A nanobody against a Geobacteraceae histidine kinase

The starting design was a 118-residue nanobody that lay against a largely helical surface of a histidine kinase from Geobacteraceae, using its framework as well as all three CDR loops. The target sequence may represent just one domain of that protein. The structures and changes in binding described here all came from computation, and none was measured.

Target sequence: MINGSSQAVAKVLVMDDDEMVRFVAGETLKRYGFEVEFANDGSQAVEIYREHHLAGAPFAAVILDLNIPGGMGGEEAMKRLLEIDPAAKGYVSSGRTDDPVMMDYQSFGFSGTIEKPYFYLNKERMEAFSKALHGTV

Starting nanobody, numbered sequentially and not by an antibody scheme: EVQLQASGGGLVQPGGSLRLSCAASGIDDQPLIDSWYRQAPGKQREVVATIPDEDFGLYQDSVEGRFTISRDMAKNTVYLQMNSLKPEDTAVYFCNAVPDEDYNKKYWGQGTQVTVSS

The predicted pose of the binder on its target:
């Protein structure tokens, strides 16, 4: 719960088409005070992000699944997001930590990594994530 | 090969309780993330509850406080205790397990029908 100020609720956009991952991420992020919106692939994520950015209500972070079968994955999505908003904060998400994008995420424009679903289940990691997105001025 | 067998469905009155069971075989000591899904007539399948660790369940908002997911490691069985049942809970319930090492491998049990009607 954000304490002591009249602020808009921070929003996170989650791009993943896996039902269980969306469920775990969504319920966990809500418990940490975020509003959550979902996208099924990178194309949808980019359009949702653009709409919010143009409306002056950008997402605090975007969590992008690295690989989406039959659709735009996280690497290309992040590239397009940065063309829209150079300040976009993206996190690349994968079930494996040994992918080159996960290992060198900063060179692809990401602010961090999320090993799904375990990141959401780790209290220390989630507290740090929440603090980074809610509490800095 | 992991096989899941769900049971415990039935017909109950509103306010009643049921306990669903999902027995697993072929586990080979691999860690699993266990979930219950349901599918009501004419609707998409949805996650009801997930137990990714021994002492921590995550629940769909509509069932939180009424349903409890639990795991008996000695029996390789996952349970869904459903209390204060409502007509809206009527659905076929499916158990699901996902291996820790390759969560793209999803194992499904057969559905078990839960019907809540007066």
């Amino acid at each position: 719960m954000i304490n002591g100020s009249s602020q808009a609720v921070a929003k996170v956009l989650v791009m993943d088409d896996d039902e269980m991952v969306r469920f775990v991420a969504g319920e966990t992020l809500k418990r940490y005070g975020f509003e959550v919106e979902f996208a099924n692939d990178g194309s949808q994520a980019v359009e949702i992000y653009r709409e919010h950015h143009l409306a002056g209500a950008p997402f605090a972070a975007v969590i992008l699944d690295l690989n989406i079968p039959g659709g735009m994955g996280g690497e290309e999505a992040m590239k397009r997001l940065l063309e829209i908003d150079p300040a976009a904060k993206g996190y690349v998400s994968s079930g494996r930590t040994d992918d080159p994008v996960m290992m060198d995420y900063q060179s692809f424009g990401f602010s961090g990594t999320i090993e799904k679903p375990y990141f959401y289940l780790n209290k220390e990691r989630m507290e740090a994530f929440s603090k980074a997105l809610h509490g800095t001025v | 090969e992991v096989q899941l067998q769900a049971s415990g469905g039935g017909l109950v009155q509103p306010g009643g309780s049921l306990r669903l069971s999902c027995a697993a075989s072929g586990i080979d000591d691999q860690p699993l993330i266990d979930s219950w899904y349901r599918q009501a007539p004419g609707k998409q399948r949805e996650v009801v509850a997930t137990i990714p660790d021994e002492d921590f369940g995550l629940y769909q908002d509509s069932v939180e406080g009424r349903f409890t997911i639990s795991r008996d490691m000695a029996k390789n069985t996952v349970y869904l205790q459903m209390n204060s049942l409502k007509p809206e809970d009527t659905a076929v319930y499916f158990c699901n397990a996902v291996p820790d090492e390759d969560y793209n491998k999803k194992y499904w049990g057969q559905g078990t029908q839960v019907t809540v009607s007066s």

The middle of the interface was mostly nonpolar. The binder's Ile33 rested on the target's Met20, Pro117 and Tyr118, while its Val47, Thr50 and Leu58 gathered around the target's Phe23. Salt bridges ran from the binder's Arg45, Asp61, Glu64 and Lys106 to the target's Glu19, Lys30, Arg31 and Asp18, respectively, although Asp61 also sat near the like charge of the target's Glu27. Each variant was made from the best design so far, the baseline, and compared with it.

The first edit was tyrosine 59 to lysine, in CDR2, where the ring had only grazed the target's Phe23 and Glu27. Predicted affinity decreased, and the variant could not be placed reliably on the target. So light a contact does not explain the loss, though a new positive charge may have been unwelcome near a helix bearing Lys30 and Arg31.

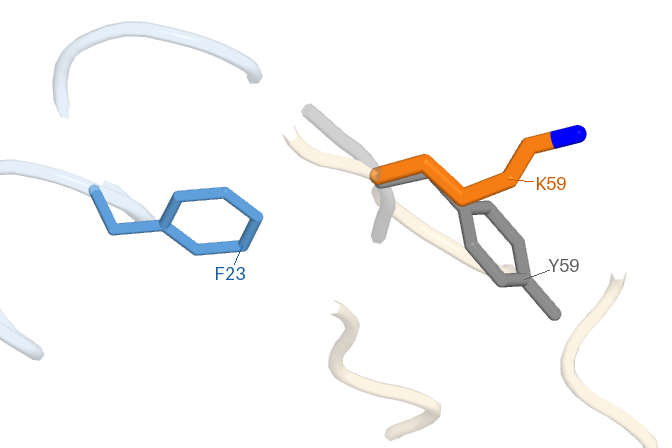
Tyrosine 59 to lysine beside the target's Phe23, with the old side chain in gray, the new one in orange and target residues in blue. The close-ups each come from a single predicted structure, whose polar contacts are dashed; the text goes by what most predictions agree on, which may be fewer bonds.

In CDR3, the next edit was aspartate 100 to glycine. The aspartate had leaned on the target's Tyr118 and made two hydrogen bonds to it, one through the backbone. Predicted affinity was essentially unchanged, and the baseline was kept. Glycine made no lasting contact, which suggests that those bonds were worth little, as often happens when water can satisfy the same groups.

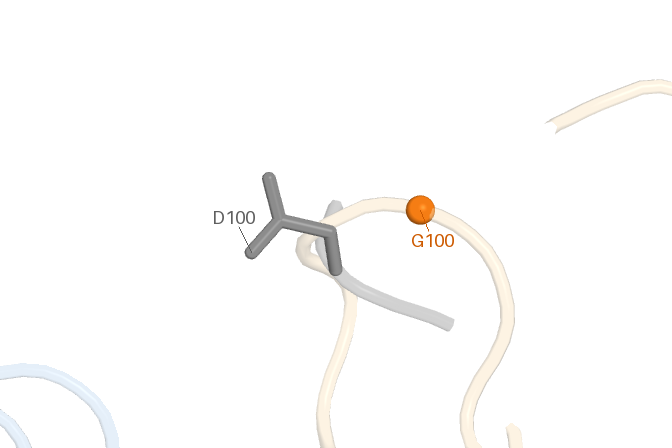
Aspartate 100 to glycine, with the old binder laid onto the new pose and no target residue near enough to draw.

Isoleucine 33 to proline altered the CDR1 residue that touched the target's Met20, Pro117 and Tyr118. This variant was predicted to bind about as well as the baseline and was set aside. Proline lost hold of all three, and the Asp61 salt bridge and Asp100 backbone hydrogen bond also went. However, the binder's Tyr37, Val47 and Thr50 now met Met20, perhaps making up the difference.

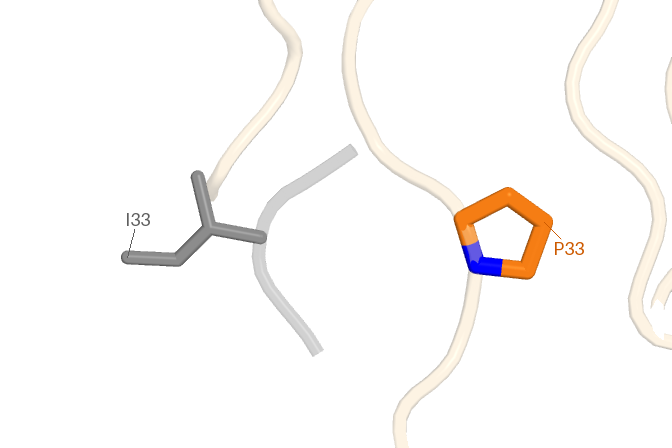
Isoleucine 33 to proline, with the old binder laid onto the new pose and no target residue close enough to show.

Lysine 106 to asparagine changed the CDR3 partner in the salt bridge with the target's Asp18. The edit was expected to hurt, and no dependable pose emerged. Asparagine is both shorter and neutral, so lost reach or lost charge could have been responsible.

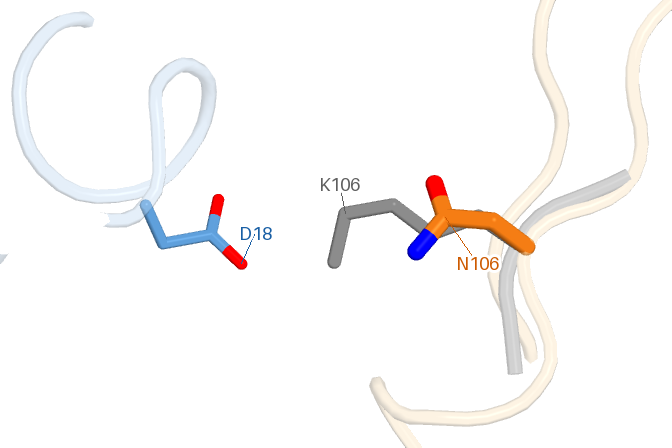
Lysine 106 to asparagine near the target's Asp18, with the variant laid onto the earlier design's pose.

Lysine 106 to glutamine put a longer amide in place of the same Asp18 partner. Predicted affinity decreased sharply, again without a trustworthy pose. Since the extra length rescued nothing, the positive charge seemed to be what mattered.

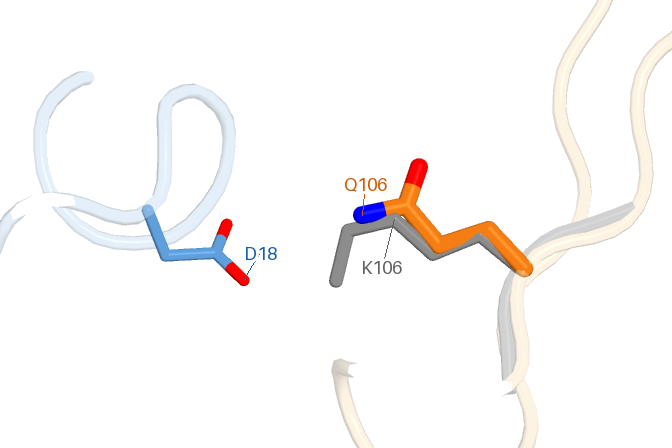
Lysine 106 to glutamine near the target's Asp18, with the variant superimposed on the earlier design's pose.

Tyrosine 103 to phenylalanine removed the hydroxyl from a CDR3 ring lying against the target's Asp18, Met20 and Val21. It was expected neither to help nor to hurt, and was not kept. Phenylalanine retained those neighbors and added the target's Lys116 and Pro117, while the binder's Asp61 lost its salt bridge. The hydroxyl was apparently dispensable.

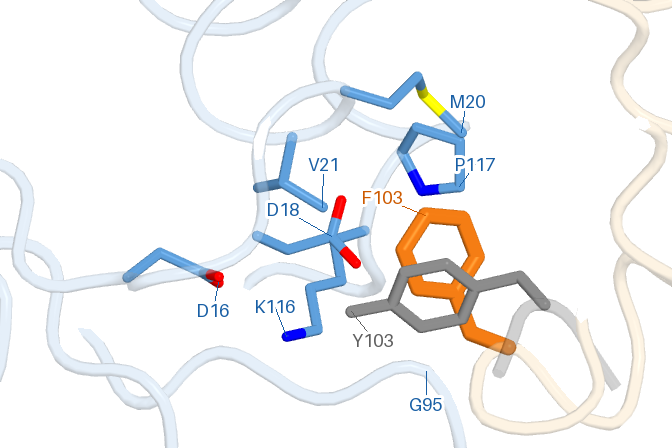
Tyrosine 103 to phenylalanine among the target's Asp18, Met20, Val21, Lys116 and Pro117.

Three edits then came together: leucine 32 to isoleucine in CDR1, and proline 52 to leucine and glycine 57 to threonine in CDR2. Leu32 had made no consistent contact, Pro52 had rested on the target's Leu121, and Gly57 had brushed its Arg31. The variant was predicted to bind better and became the baseline.

Ile32 now reached the target's Tyr118, Leu52 spanned Val24, Pro117 and Leu121, and Thr57 made a backbone hydrogen bond to Arg31. The binder's Phe56 also settled against Leu121, while the Asp61 salt bridge and Asp100 backbone hydrogen bond were lost. Fuller coverage of the nonpolar surface between the target's helices is a plausible reason for the gain, but no single edit can be credited.

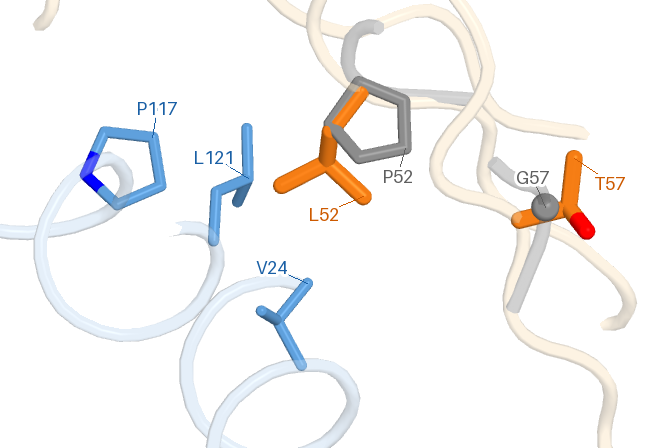
Proline 52 to leucine and glycine 57 to threonine, with the target's Val24, Pro117 and Leu121.

Serine 35 to aspartate changed a small CDR1 residue in glancing contact with the target's Met20. The variant was predicted to bind worse. Aspartate touched Met20 just as lightly, so the contacts gave no explanation. A carboxylate beside a methionine may have given up water without gaining a partner.

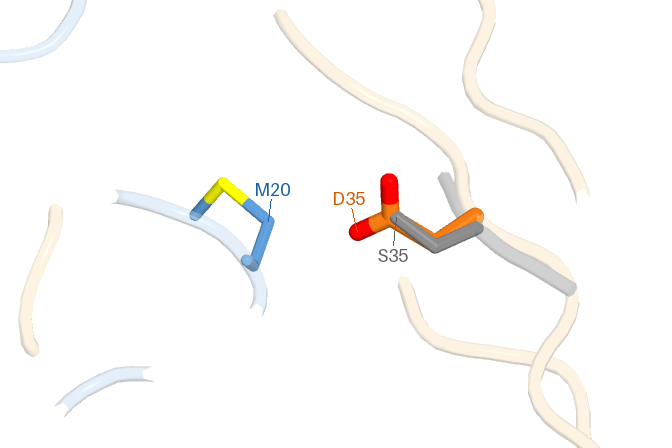
Serine 35 to aspartate next to the target's Met20.

Tyrosine 103 to tryptophan enlarged a ring that, in this baseline, rested only on the target's Pro117. Predicted affinity held roughly level, so tyrosine stayed. The indole touched the target's Met20, Val21, Lys116 and Pro117 and hydrogen-bonded to the Lys116 backbone, but the binder's Leu52 came away from Pro117. Contact gained in one place may have been paid for in another.

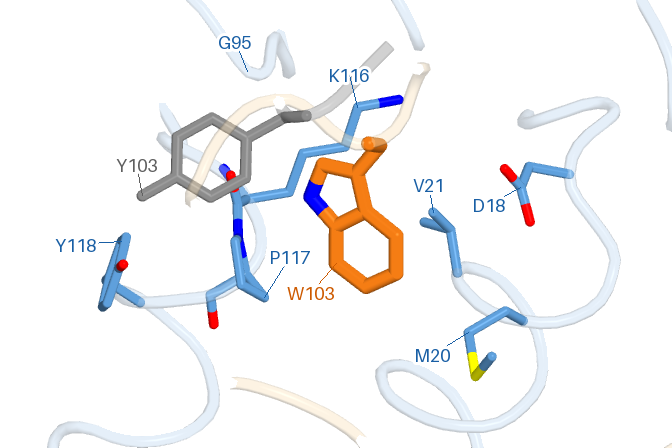
Tyrosine 103 to tryptophan, with target residues including Met20, Val21, Lys116 and Pro117.

Valine 98 to leucine lengthened a CDR3 side chain that had skimmed the target's Met20. No real change in binding was predicted, and the edit was dropped. Leucine lay against Met20 and Pro117, and the binder's Thr50 and Glu101 picked up the target's Met20 and Arg96, respectively. Meanwhile the binder's Ile33 lost Met20 and Pro117, and its Tyr103 lost Pro117. The leucine seems largely to have taken over surface that was already covered.

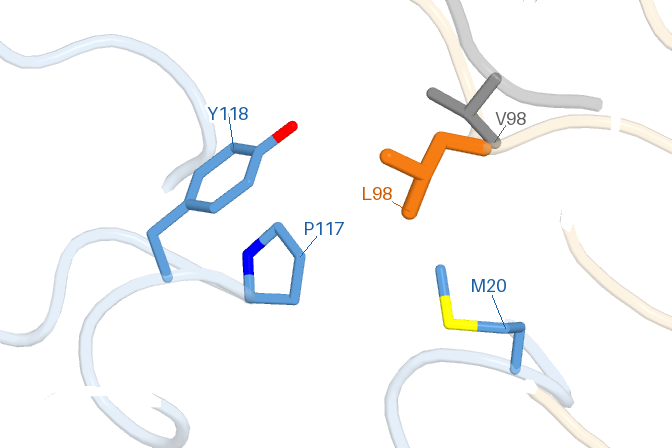
Valine 98 to leucine, with the target's Met20, Pro117 and Tyr118.

Another variant combined leucine 52 to glycine, phenylalanine 56 to isoleucine and valine 98 to alanine. On the target, Leu52 had covered Val24, Pro117 and Leu121, Phe56 had met Leu121, and Val98 had grazed Met20. Together the edits left predicted affinity about where it was, and they were not adopted.

Gly52 and Ala98 made only faint contact, with Leu121 and Tyr118 respectively, and Ile56 met the target's Lys123. The binder's Ile33 let go of Met20 and Pro117, but its Tyr37 and Val47 gained Met20 and its Thr50 gained Val24. This repacking may have compensated for the smaller side chains. In this combination, at least, Leu52 was not essential.

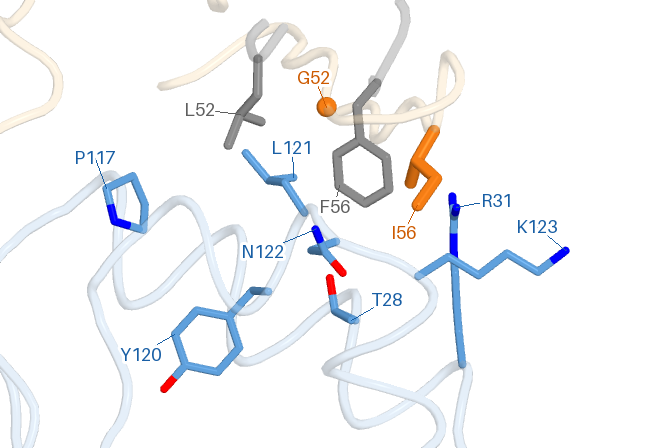
Phenylalanine 56 to isoleucine and leucine 52 to glycine, with target residues including Pro117, Leu121 and Lys123.

Lysine 106 to glutamine was tried again on the current baseline, where the lysine still paired with the target's Asp18. Predicted affinity decreased, though less steeply than before. This time glutamine could be seen hydrogen-bonding to Asp18. A neutral hydrogen bond was apparently a poor substitute for the charge pair.

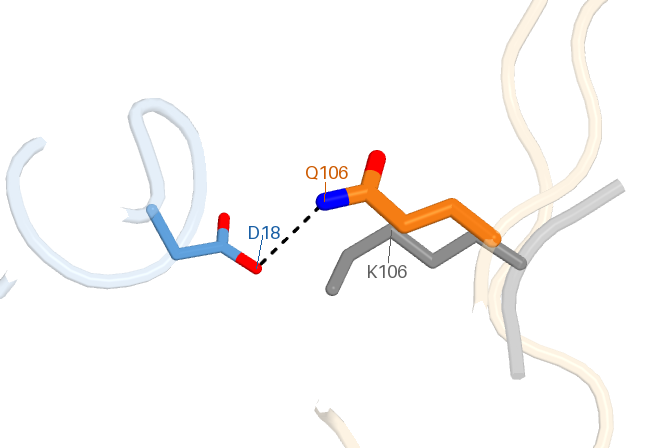
Lysine 106 to glutamine opposite the target's Asp18.

Tyrosine 103 to leucine exchanged the ring on the target's Pro117 for a branched aliphatic side chain. This edit was expected to help, and it was carried forward. Leucine touched both Lys116 and Pro117, and the binder's Glu101 came against the target's Tyr118. Phenylalanine and tryptophan had reached those same two residues without benefit, so the advantage probably lay in a more compact shape that let the loop seat more comfortably.

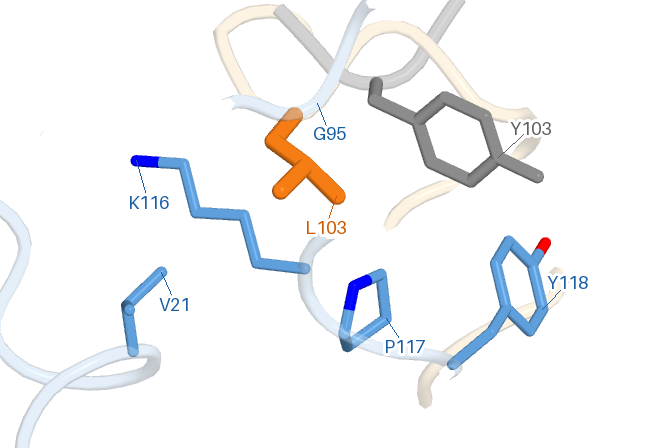
Tyrosine 103 to leucine, with target residues including Lys116, Pro117 and Tyr118.

Serine 35 to arginine put a long, positive side chain where serine had lightly touched the target's Met20. The variant was predicted to bind much worse. Arginine pressed against Met20, but three binder contacts disappeared: Ile33 with Met20, Glu101 with Tyr118 and Leu103 with Lys116. Taken with the aspartate result, this suggested a site intolerant of either charge, with arginine's bulk probably disturbing its neighbors as well.

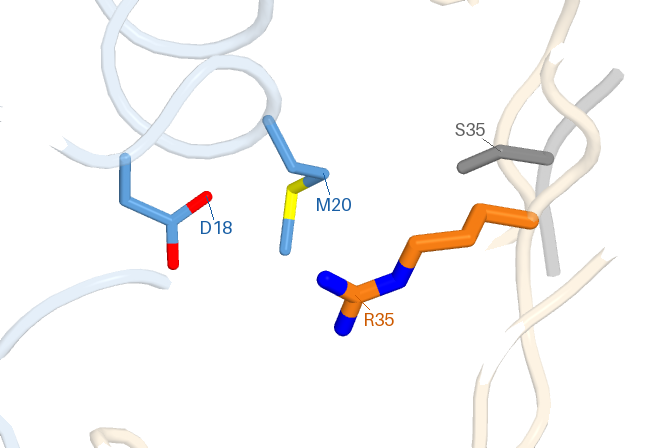
Serine 35 to arginine, with the target's Asp18 and Met20.

Tyrosine 59 to glutamine replaced the ring at the fringe of the target's Phe23 and Glu27 with a neutral amide. Predicted affinity increased, making this the new baseline. Glutamine touched those residues as lightly as tyrosine had. Elsewhere, the binder's Ile33, Leu52 and Asp100 gained contact with the target's Tyr118 while its Glu101 lost it. The local contacts do not explain the gain. Possibly a slimmer side chain let the binder settle without the charge that lysine had brought, though lysine was tested on a different baseline.

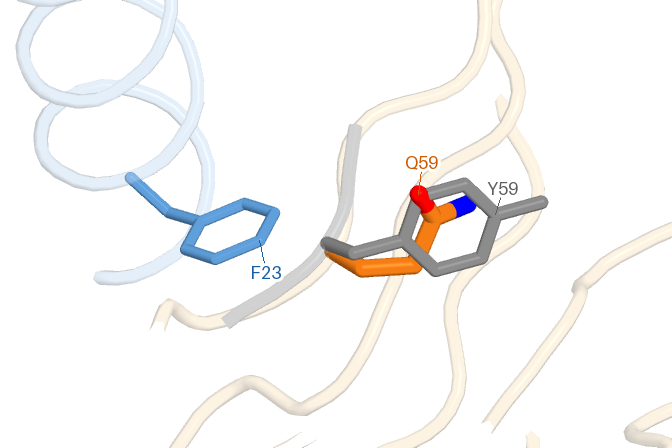
Tyrosine 59 to glutamine beside the target's Phe23.

That variant was the best overall, with a confidently modelled interface, and it was predicted to bind far better than the starting design. It carried leucine 32 to isoleucine, proline 52 to leucine, glycine 57 to threonine, tyrosine 59 to glutamine and tyrosine 103 to leucine.

Final nanobody: EVQLQASGGGLVQPGGSLRLSCAASGIDDQPIIDSWYRQAPGKQREVVATILDEDFTLQQDSVEGRFTISRDMAKNTVYLQMNSLKPEDTAVYFCNAVPDEDLNKKYWGQGTQVTVSS

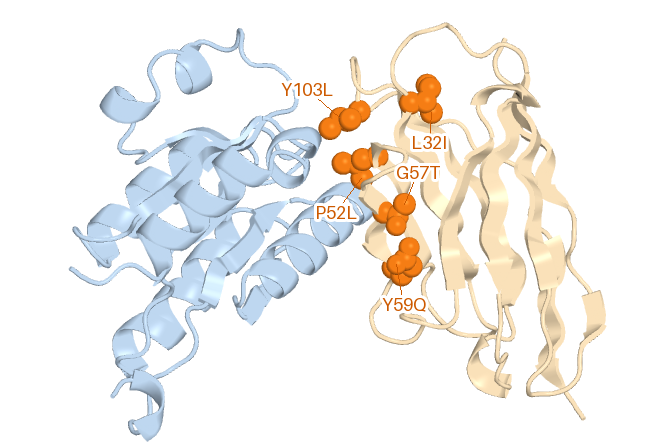
The whole final complex, with the target in pale blue, the binder in pale orange and side chains that differ from the start as orange spheres.

For this target, the predictions favor nonpolar coverage of Met20, Phe23, Val24, Pro117, Tyr118 and Leu121, with complementary charges around it. In the final binder, Ile33, Val47, Thr50, Leu52, Phe56 and Leu58 supplied most of that coverage, and the arrangement had some freedom to repack. The clearest charge preference was for lysine at binder position 106, opposite the target's Asp18. The binder's Arg45 and Asp61 paired with Glu19 and Lys30, and the Thr57 backbone bonded to Arg31, but none of these was tested alone.

The predictions also favor leucine over an aromatic ring at binder position 103, neutral glutamine at 59 and a small, uncharged residue such as serine at 35. They argue against neutral amides at 106, either charge at 35 and lysine at 59, and against adding bulk simply to touch more of the target, which at 98 and 103 brought no predicted gain.